Heavy- and light-chain replacements in an antibody Fv against a bacterial WbuC-type cupin protein

The target is the cupin fold metalloprotein WbuC, a cupin domain-containing protein from Bacteria.

Target sequence: MTLIDQTLLDALSTEARQAPRGRKNRNFHPSDDFPAHRLLNAIEPGSYVMPHRHLDPAKGETIVVVRGAVGIVLFDDEGAVTATHRLVAGGEVVGIDLPAGTWHSVLGLQPGSVFFEAKAGPYVAMQAAERAPWAPAEGDAAATAYQTSLAQRFA

Starting antibody Fv, heavy then light chain, each numbered sequentially from its own first residue: VH: EVQLLESGGGLVQPGGSLRLSCAVSGIILSNYRMNWVRQAPGKGLEWIGIIWPDGETNYATWAKGRFTISRDNSKNTVYLQMNSLRAEDTAVYYCARLRYDPFEGFYFDLWGQGTLVTVSS VL: DIQMTQSPSSVSASVGDRVTITCQSSPSIASITVSWYQQKPGKAPKLLIYENITLQSGVPSRFSGSGSGTDFTLTISSLQPEDFATYYCGGFNGVTDTATFGGGTKVEIK

Co-folded model of the target and the binder:
């Protein structure tokens, strides 16, 4: 049994700040093939999550912010932003349920932001068609400017 | 227990061809990205290429055109076809699973034991 | 292609010593996650650390990783007899969908 307390959240956010990608997950499911995947994700401002989607109709995901604030950006098939959603722990909007097939990216809007995620197992490696062809890959020279442009939509 | 087992290595003459197999057990191969990595005697690790679940591939520049990765999900097996072999292709060949998640990054979490290919006249 | 420059190429050490191995990526790719692998003679590489700092399950806590940007470090805080091996850093470049490994560091008994 593991309590999700401030000590656990602080440790996860510390790992995220130390990671070069500015984020870190904590899985509660015991293996890749477990049918119910549940995890925490710590994400710091400036972290770039490449826009992606899940094509398997069973792979919708629910996100609930546990601490801080998280931005969700939705895109059409050509990469135009179609919606933004600000999710805030304890606020008016605390979470989002994303259907499978939805192009999205996730941003940390405050230092120390953590969200809970639930999705169906088993793990399946992301396919090429699930990566946004119109967005820079992580590590691309254009990635920082692109992430900044997404973050400005929440300013 | 998850295992990756390479086979098909052996002695081959320069200019020859060889097909290596990586038999996968304990997981559903079609869920994972698989890679080939080689190591010449006394040398470091050298990445050859990757195959995605949907069959897309990418290769190191030096391997492109001579080496082809394929998969047969019904046999839970990944293959490396090597053509126009040269003495410098002498190495132990490993298959390896690449794990990626948007929040975990990239890493090779499982490796086979390797199969030796010797290219010599 | 990303180059991973690893140093030193070898180190001679005694049981109980602190060993530090460094790895530098060039060109710099800010979001590269570096992983560390141990390889004993005649054996396959074994994952020790991923995402720069995260220990793989079953890896002893005497192993630790650190670093960011282009500079990464593997530390063995108190070398044990089973730790004499060759160590590699590695990274996958998500821009080009290619992997690369450092040249390796052989840790030898003095």
């Amino acid at each position: 049994m593991t309590l999700i307390d401030q000590t656990l959240l602080d440790a996860l956010s510390t790992e995220a700040r130390q990671a070069p990608r500015g984020r870190k997950n904590r899985n509660f499911h015991p293996s890749d093939d477990f049918p119910a995947h549940r995890l925490l994700n710590a994400i710091e401002p400036g972290s770039y999550v490449m826009p992606h989607r899940h094509l398997d109709p069973a792979k919708g995901e629910t996100i609930v912010v546990v601490r801080g604030a998280v931005g969700i950006v939705l895109f059409d098939d050509e990469g135009a932003v179609t919606a933004t959603h600000r999710l805030v722990a304890g606020g008016e909007v605390v979470g989002i349920d994303l259907p499978a097939g939805t192009w999205h990216s996730v941003l940390g809007l405050q230092p120390g932001s953590v969200f809970f995620e639930a999705k169906a197992g088993p793990y399946v490696a992301m396919q090429a068609a699930e990566r946004a062809p119109w967005a820079p890959a992580e590590g691309d020279a254009a990635a920082t400017a692109y992430q900044t442009s997404l973050a400005q939509r929440f300013a | 227990e998850v295992q990756l087992l390479e086979s098909g290595g052996g002695l081959v003459q320069p200019g020859g061809s060889l097909r290596l197999s990586c038999a996968v057990s304990g997981i559903i191969l079609s869920n994972y990205r698989m890679n080939w990595v080689r190591q010449a005697p006394g040398k470091g690790l050298e990445w050859i290429g990757i195959i995605w679940p949907d069959g897309e591939t990418n290769y190191a520049t030096w391997a492109k055109g001579r080496f082809t990765i394929s998969r047969d999900n019904s046999k839970n097996t990944v293959y490396l076809q090597m053509n126009s072999l040269r003495a410098e292709d002498t190495a132990v060949y490993y298959c390896a699973r690449l794990r990626y998640d948007p929040f975990e990054g990239f890493y090779f979490d499982l490796w086979g034991q390797g199969t030796l290919v010797t290219v010599s006249s | 292609d990303i180059q991973m420059t690893q140093s030193p190429s070898s180190v001679s050490a005694s049981v109980g010593d602190r060993v530090t191995i460094t790895c530098q990526s060039s060109p710099s790719i800010a979001s590269i996650t570096v992983s560390w692998y141990q390889q004993k003679p005649g054996k396959a590489p074994k994952l020790l650390i991923y995402e720069n700092i995260t220990l793989q399950s079953g890896v002893p806590s005497r192993f630790s990783g650190s670093g960011s940007g282009t500079d990464f470090t593997l530390t063995i805080s108190s070398l044990q007899p089973e730790d004499f091996a060759t160590y590699y850093c590695g990274g996958f470049n998500g821009v080009t969908d290619t992997a690369t490994f450092g040249g390796g560091t052989k840790v030898e008994i003095k």

The structures and binding effects described here are model predictions, not measurements, and experiments might show something different.

The first design carried two replacements, heavy Y32→Q in CDR-H1 and light I32→V in CDR-L1. It was far inferior by the score, and the starting antibody remained the running best. Heavy Y32 had hydrogen-bonded to the target's D32 and packed against its Y123, whereas light I32 had no steady contact. The model did not place the altered antibody with confidence, so its new contacts cannot be read. Glutamine is polar but has no aromatic ring, which may be part of the reason.

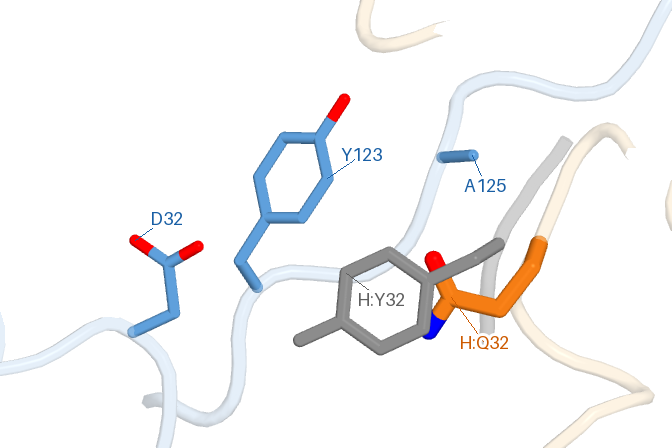
Close-up of heavy Y32→Q with the target's D32, Y123 and A125; the old side chain is gray, the new one orange and the target's residues blue. Only one of the repeated predictions is pictured each time, with dashes for its possible hydrogen bonds; a bond that most other predictions lack is treated as absent in the text.

The next design combined heavy D101→L in CDR-H3 with light T54→S in CDR-L2. The calculation put it level with the running best, which was kept. Heavy D101 had only grazed the target's R21, while L101 packed against Y123. On the light chain, T54 had rested on the target's K24, and the smaller S54 scarcely reached it. A modest gain on one chain may have offset a modest loss on the other, though the pair was not separated.

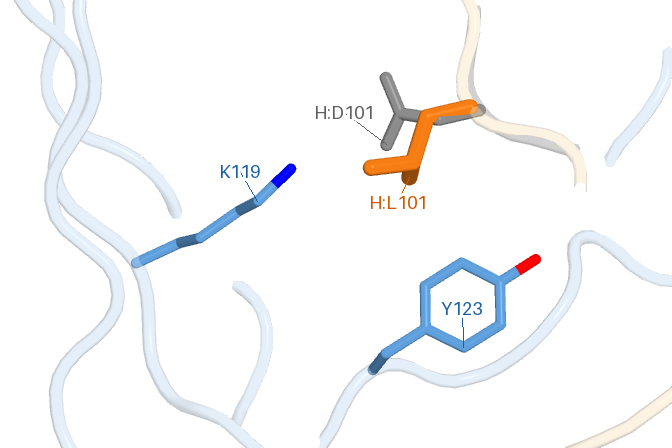
Close-up of heavy D101→L with the target's K119 and Y123.

Three replacements followed together: heavy N31→V in CDR-H1, heavy F103→Y in CDR-H3 and light N52→D in CDR-L2. This design was predicted to bind far worse and was set aside. In the running best, heavy F103 was surrounded by the target's R23, N25, N41, I43, V49 and F115. Heavy N31 packed on V124 and shared a backbone-to-backbone hydrogen bond with A125, and light N52 lay against P20. No trustworthy placement came out for the new version. Tyrosine brings a polar hydroxyl to a partly apolar site, a possible cost, but the result cannot be assigned to any one of the three.

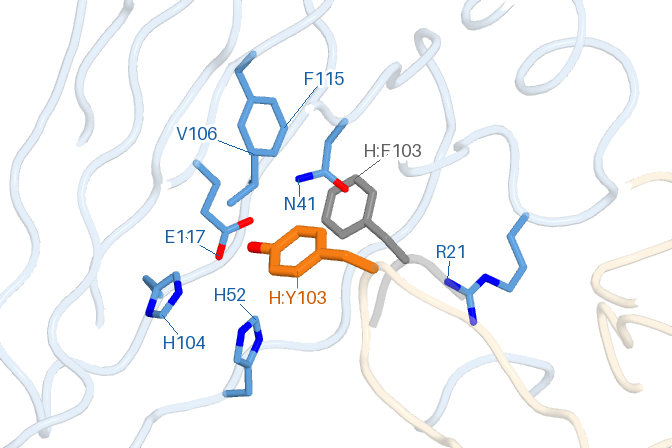
Close-up of heavy F103→Y with the target's R21, N41, H52, H104, V106, F115 and E117.

Heavy P53→V in CDR-H2 was then paired with heavy F103→W in CDR-H3. The design was strongly favored by the calculation and became the running best, so both replacements were carried forward. W103 kept all six of the target neighbors that F103 had touched, and V53 added Q127 to the existing contact with A125. Nearby, heavy W52 and E56 came to pack on A128 and D54 on Q127, while the backbone hydrogen bond from heavy Y100 to Y123 was lost. Tryptophan's larger aromatic surface probably suits the site around residue 103, but this design alone does not divide the credit.

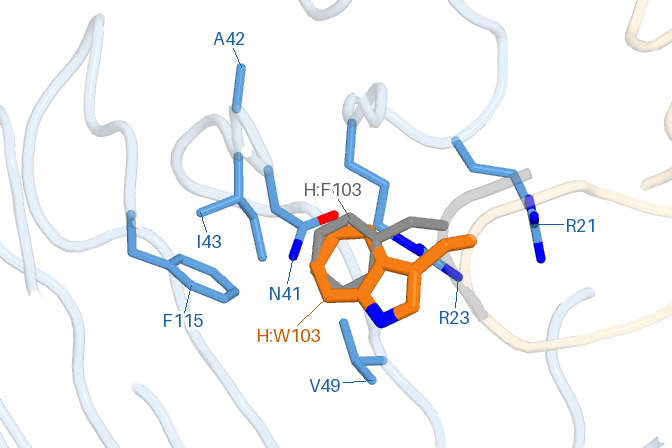
Close-up of heavy F103→W with the target's R21, R23, N41, A42, I43, V49 and F115.

The following design returned heavy V53 to proline and changed light N52→H. It came out far behind in the prediction, and valine stayed at heavy 53. P53 still packed on the target's A125 but no longer on Q127, and heavy W52 lost its packing on Q127, A128 and R131. Light H52 kept the contact with P20 that N52 had made. Hydrogen bonds to Y123 from heavy N31 and from the backbone of heavy Y100 appeared without rescuing the score. The smaller contact at heavy 53 may have contributed, although the light-chain replacement was present too.

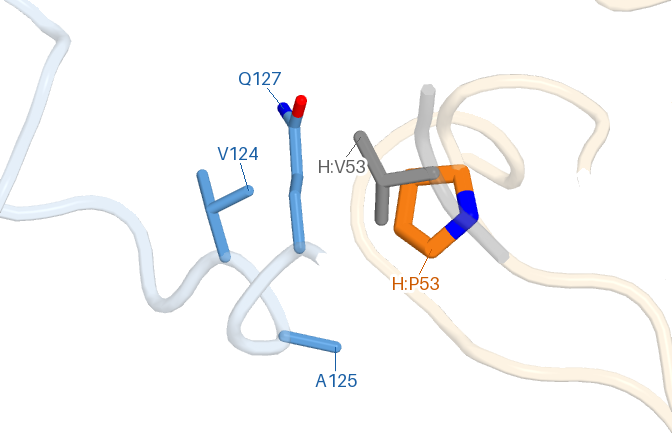
Close-up of heavy V53→P with the target's V124, A125 and Q127.

Next came heavy R33→H in CDR-H1 with light E51→L and light I53→V, both in CDR-L2. The score placed this design plainly behind, and the running best was unchanged. H33 kept what R33 had provided, packing on the target's A125 and a side-chain hydrogen bond to the backbone of M126. The light chain lost more: E51 had formed a salt bridge with R21, which the uncharged L51 only brushed, and the smaller V53 hardly met Q18. Loss of the charge pair is a plausible reason, but heavy W52 also gave up its target contacts, and the three replacements were not tested apart.

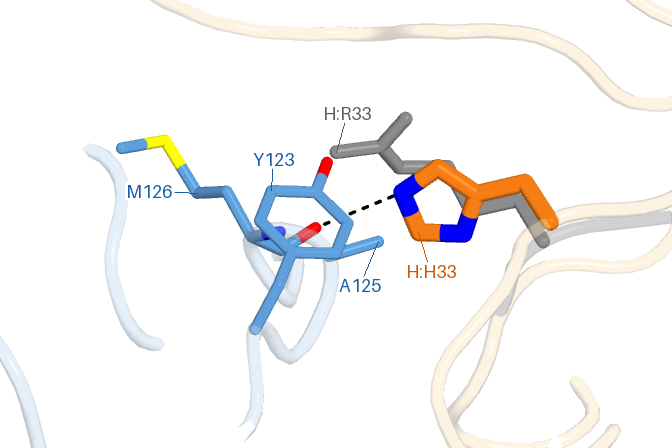
Close-up of heavy R33→H with the target's Y123, A125 and M126.

Two light-chain replacements were then made, A30→N in CDR-L1 and I53→F in CDR-L2. Binding was predicted to be essentially unchanged, so neither was adopted. N30 packed on the target's G139 as A30 had. F53 reached further than I53, touching A19 and P20 as well as Q18, and heavy D54 gained a hydrogen bond to the backbone of A129. These extra contacts brought no clear predicted benefit, and the contacts do not show why.

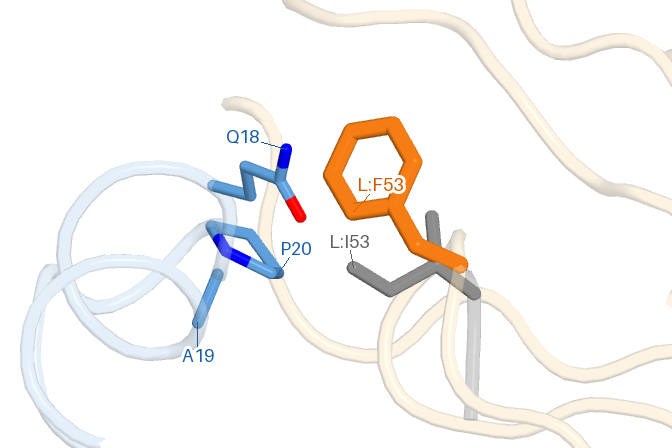
Close-up of light I53→F with the target's Q18, A19 and P20.

Heavy N31→Y and R33→Y, both in CDR-H1, were joined by light I29→V in CDR-L1. The design was predicted to improve binding and became the running best, with all three replacements retained. Y31 kept the contact with the target's V124 and the backbone pairing with A125, and added P122. Y33 preserved the hydrogen bond to the backbone of M126 while packing on M126 as well as A125. Light V29 gained a backbone-to-backbone hydrogen bond with A141. Heavy W52 lost its target contacts here too, so that loss need not go with a poorer score. The broader aromatic side chains are a likely source of the gain, but the three changes were scored only as a set.

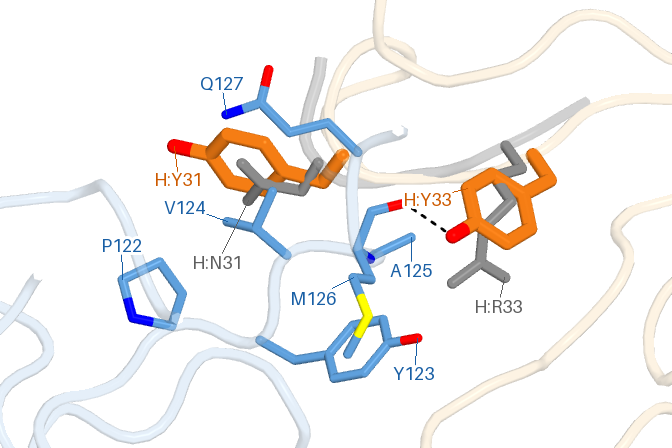
Close-up of heavy N31→Y and R33→Y with the target's P122, Y123, V124, A125, M126 and Q127.

The next design held heavy Y33→N, heavy G105→P in CDR-H3 and light N52→Y. It was disfavored by the calculation, and Y33 stayed. N33 merely grazed the target's A125 and lost both the packing on M126 and the hydrogen bond to its backbone. P105 touched R21 as lightly as G105 had, and light Y52 still packed on P20. Heavy D101 and E104 gained hydrogen bonds, but W103 lost its packing on N25 and I43. Asparagine's smaller, non-aromatic side chain may explain part of the decline.

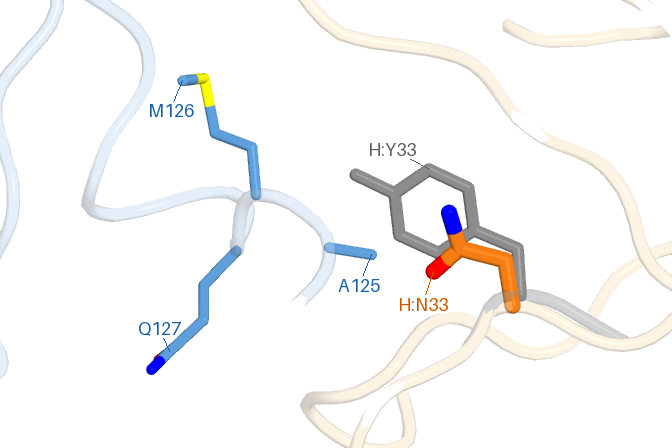
Close-up of heavy Y33→N with the target's A125, M126 and Q127.

Heavy Y31→I, heavy D54→R in CDR-H2 and light T33→N in CDR-L1 were tried together. The combination was predicted to impair binding severely, and the running best stood. Heavy Y31 had packed on the target's P122 and V124, light T33 on P20, and heavy D54 had made only slight contact with A128. The model could not settle on a reliable arrangement for the altered antibody. Isoleucine lacks tyrosine's aromatic ring, which may matter, but the reversed charge at heavy 54 could equally be involved.

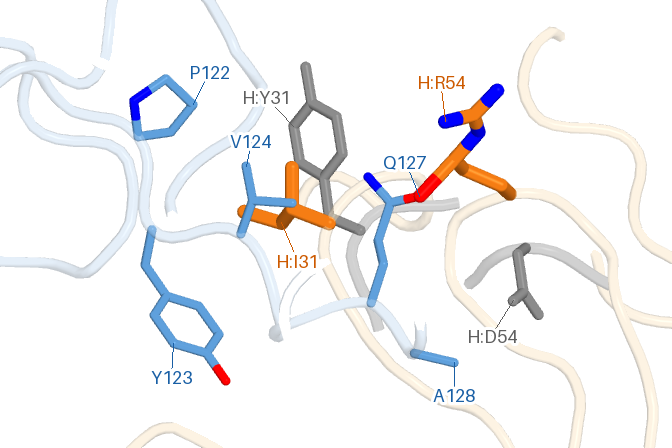
Close-up of heavy Y31→I and D54→R with the target's P122, Y123, V124, Q127 and A128.

Light T33→P in CDR-L1 and light G94→L in CDR-L3 made up the following design. By the score it was neither superior nor inferior, and the running best was kept. P33 touched the target's P20 and R21 only lightly, where T33 had packed on P20. L94 packed on E138, whereas G94 had just skimmed A137. The larger side chain at 94 may have made up for the weaker contact at 33.

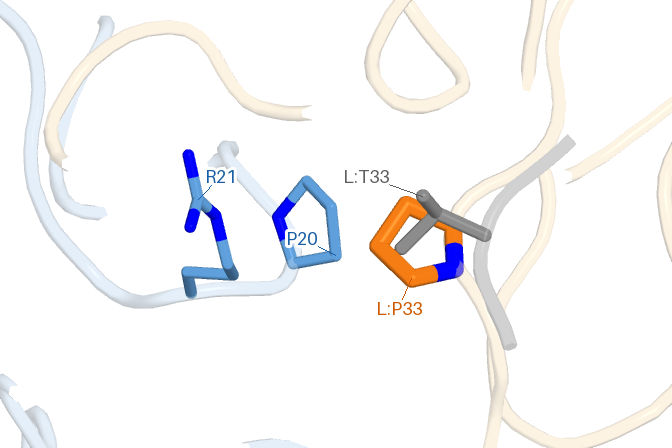
Close-up of light T33→P with the target's P20 and R21.

In the design after that, heavy V53→I was combined with heavy Y100→F in CDR-H3. It was inferior by the score and was not carried forward. I53 packed on the same target residues as V53, A125 and Q127. F100 lost the backbone hydrogen bond to Y123 and only skirted R21, Y123 and R131, while the backbone of D101 gained a hydrogen bond to R21. The lost bond may have played a part, but the contacts do not settle which replacement mattered.

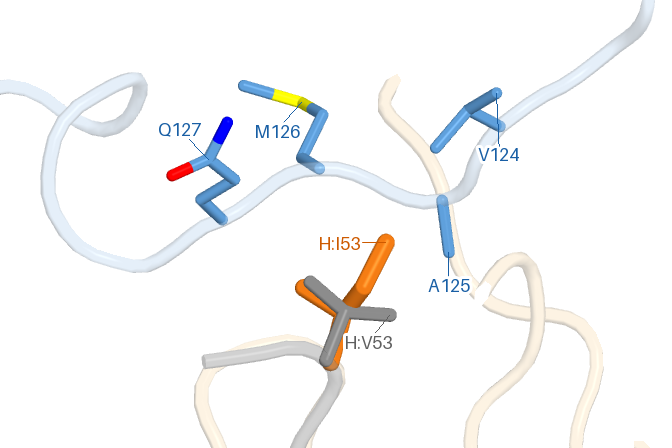
Close-up of heavy V53→I with the target's V124, A125, M126 and Q127.

Heavy Y31→M was next paired with light V29→W. This design came out far behind in the prediction, leaving the running best in place. M31 kept every listed contact of Y31: the packing on the target's P122 and V124 and the backbone pairing with A125. Light W29, in contrast, lost the backbone hydrogen bond with A141 and found no steady contact, though light S31 came to pack on G139. The bulk of tryptophan may be poorly suited to light 29, and the loss of the aromatic ring at heavy 31 may also count.

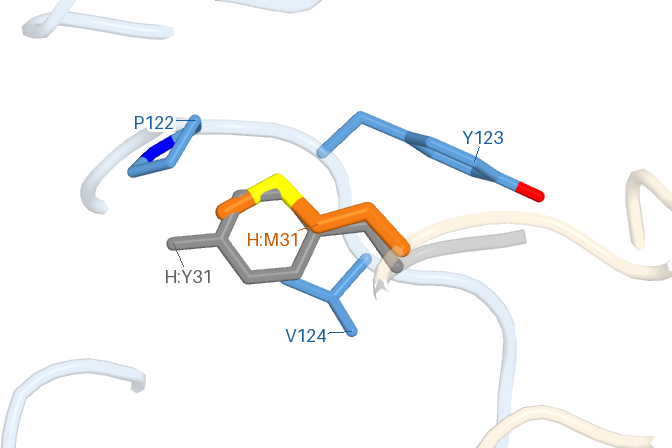
Close-up of heavy Y31→M with the target's P122, Y123 and V124.

Heavy Y33→G, heavy Y100→F and light A30→T were then introduced together. The design was strongly disfavored by the calculation, and none of the three was kept. G33 had no steady contact with the target, so the packing on A125 and M126 and the hydrogen bond to the backbone of M126 all disappeared. F100 retained its backbone hydrogen bond to Y123 and also packed on M126, while light T30 stayed at the fringe of G139 and D140. Glycine's lack of a side chain is the most evident reason, though not an isolated one.

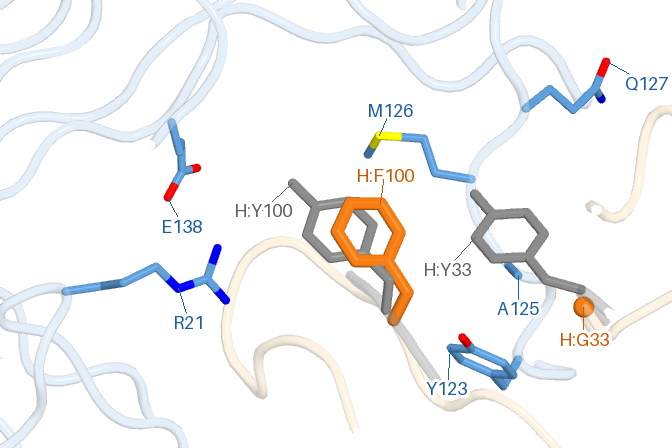
Close-up of heavy Y100→F and Y33→G with the target's R21, Y123, A125, M126, Q127 and E138.

Another design brought together heavy G105→F in CDR-H3, light S31→G in CDR-L1 and light I53→L in CDR-L2. It was predicted to bind far worse, and the running best was unchanged. F105 did little more than graze the target's R21 and N25. Light S31 had shared a backbone-to-backbone hydrogen bond with G139, which G31 did not keep, while L53 packed on Q18 as I53 had. The lost hydrogen bond may have contributed, but the contacts do not fully account for so large a drop.

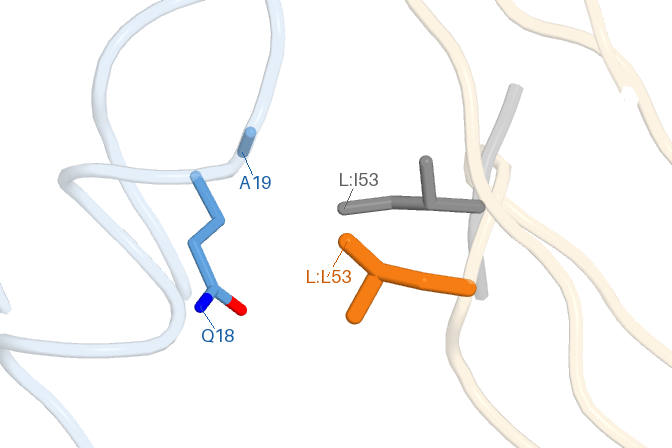
Close-up of light I53→L with the target's Q18 and A19.

The overall best was therefore the design that introduced heavy Y31 and Y33 with light V29, on top of the earlier heavy V53 and W103. It was predicted to bind far better than the starting antibody.

Sequence of the overall best, heavy then light chain: VH: EVQLLESGGGLVQPGGSLRLSCAVSGIILSYYYMNWVRQAPGKGLEWIGIIWVDGETNYATWAKGRFTISRDNSKNTVYLQMNSLRAEDTAVYYCARLRYDPWEGFYFDLWGQGTLVTVSS VL: DIQMTQSPSSVSASVGDRVTITCQSSPSVASITVSWYQQKPGKAPKLLIYENITLQSGVPSRFSGSGSGTDFTLTISSLQPEDFATYYCGGFNGVTDTATFGGGTKVEIK

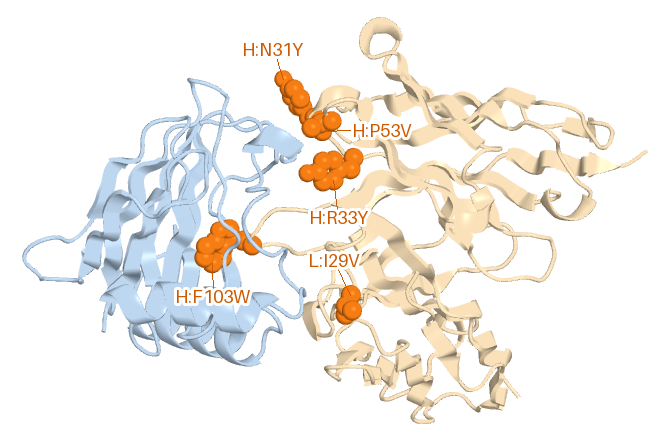
The whole final complex, with the target in pale blue, the binder in pale orange and the side chains that differ from the start shown as orange spheres.

Taken together, the predictions favor a heavy chain that carries much of the interface on aromatic side chains. At heavy 103 they favor a large aromatic, tryptophan, among the target's R23, N25, N41, I43 and F115; tyrosine appeared there only in a poor combination. At heavy 31 and 33, tyrosine is the favored choice, packing along P122 to M126, and the non-aromatic replacements tried later all came in designs that scored worse. Heavy Y32 is best kept for its contacts with D32 and Y123, and heavy R99, never varied, supplies a positive charge to D32. Heavy 53 seems to want valine: proline and isoleucine both accompanied losses, each beside another replacement.

The light chain appears to need complementary charges and modest side chains. E51 pairs with the target's R21 and D97 with R131; the first is best left acidic, with the caution that its removal was not tested alone, and the second was never varied. Valine at light 29 and serine at light 31 accompany backbone hydrogen bonds to A141 and G139, and tryptophan at 29 and glycine at 31 are best avoided on present evidence. Light 53 tolerated phenylalanine without benefit, and light 33 tolerated proline alongside a change at 94. More broadly, added contacts did not guarantee a better score, and because every lesson comes from combined replacements, single changes would be the natural way to test them.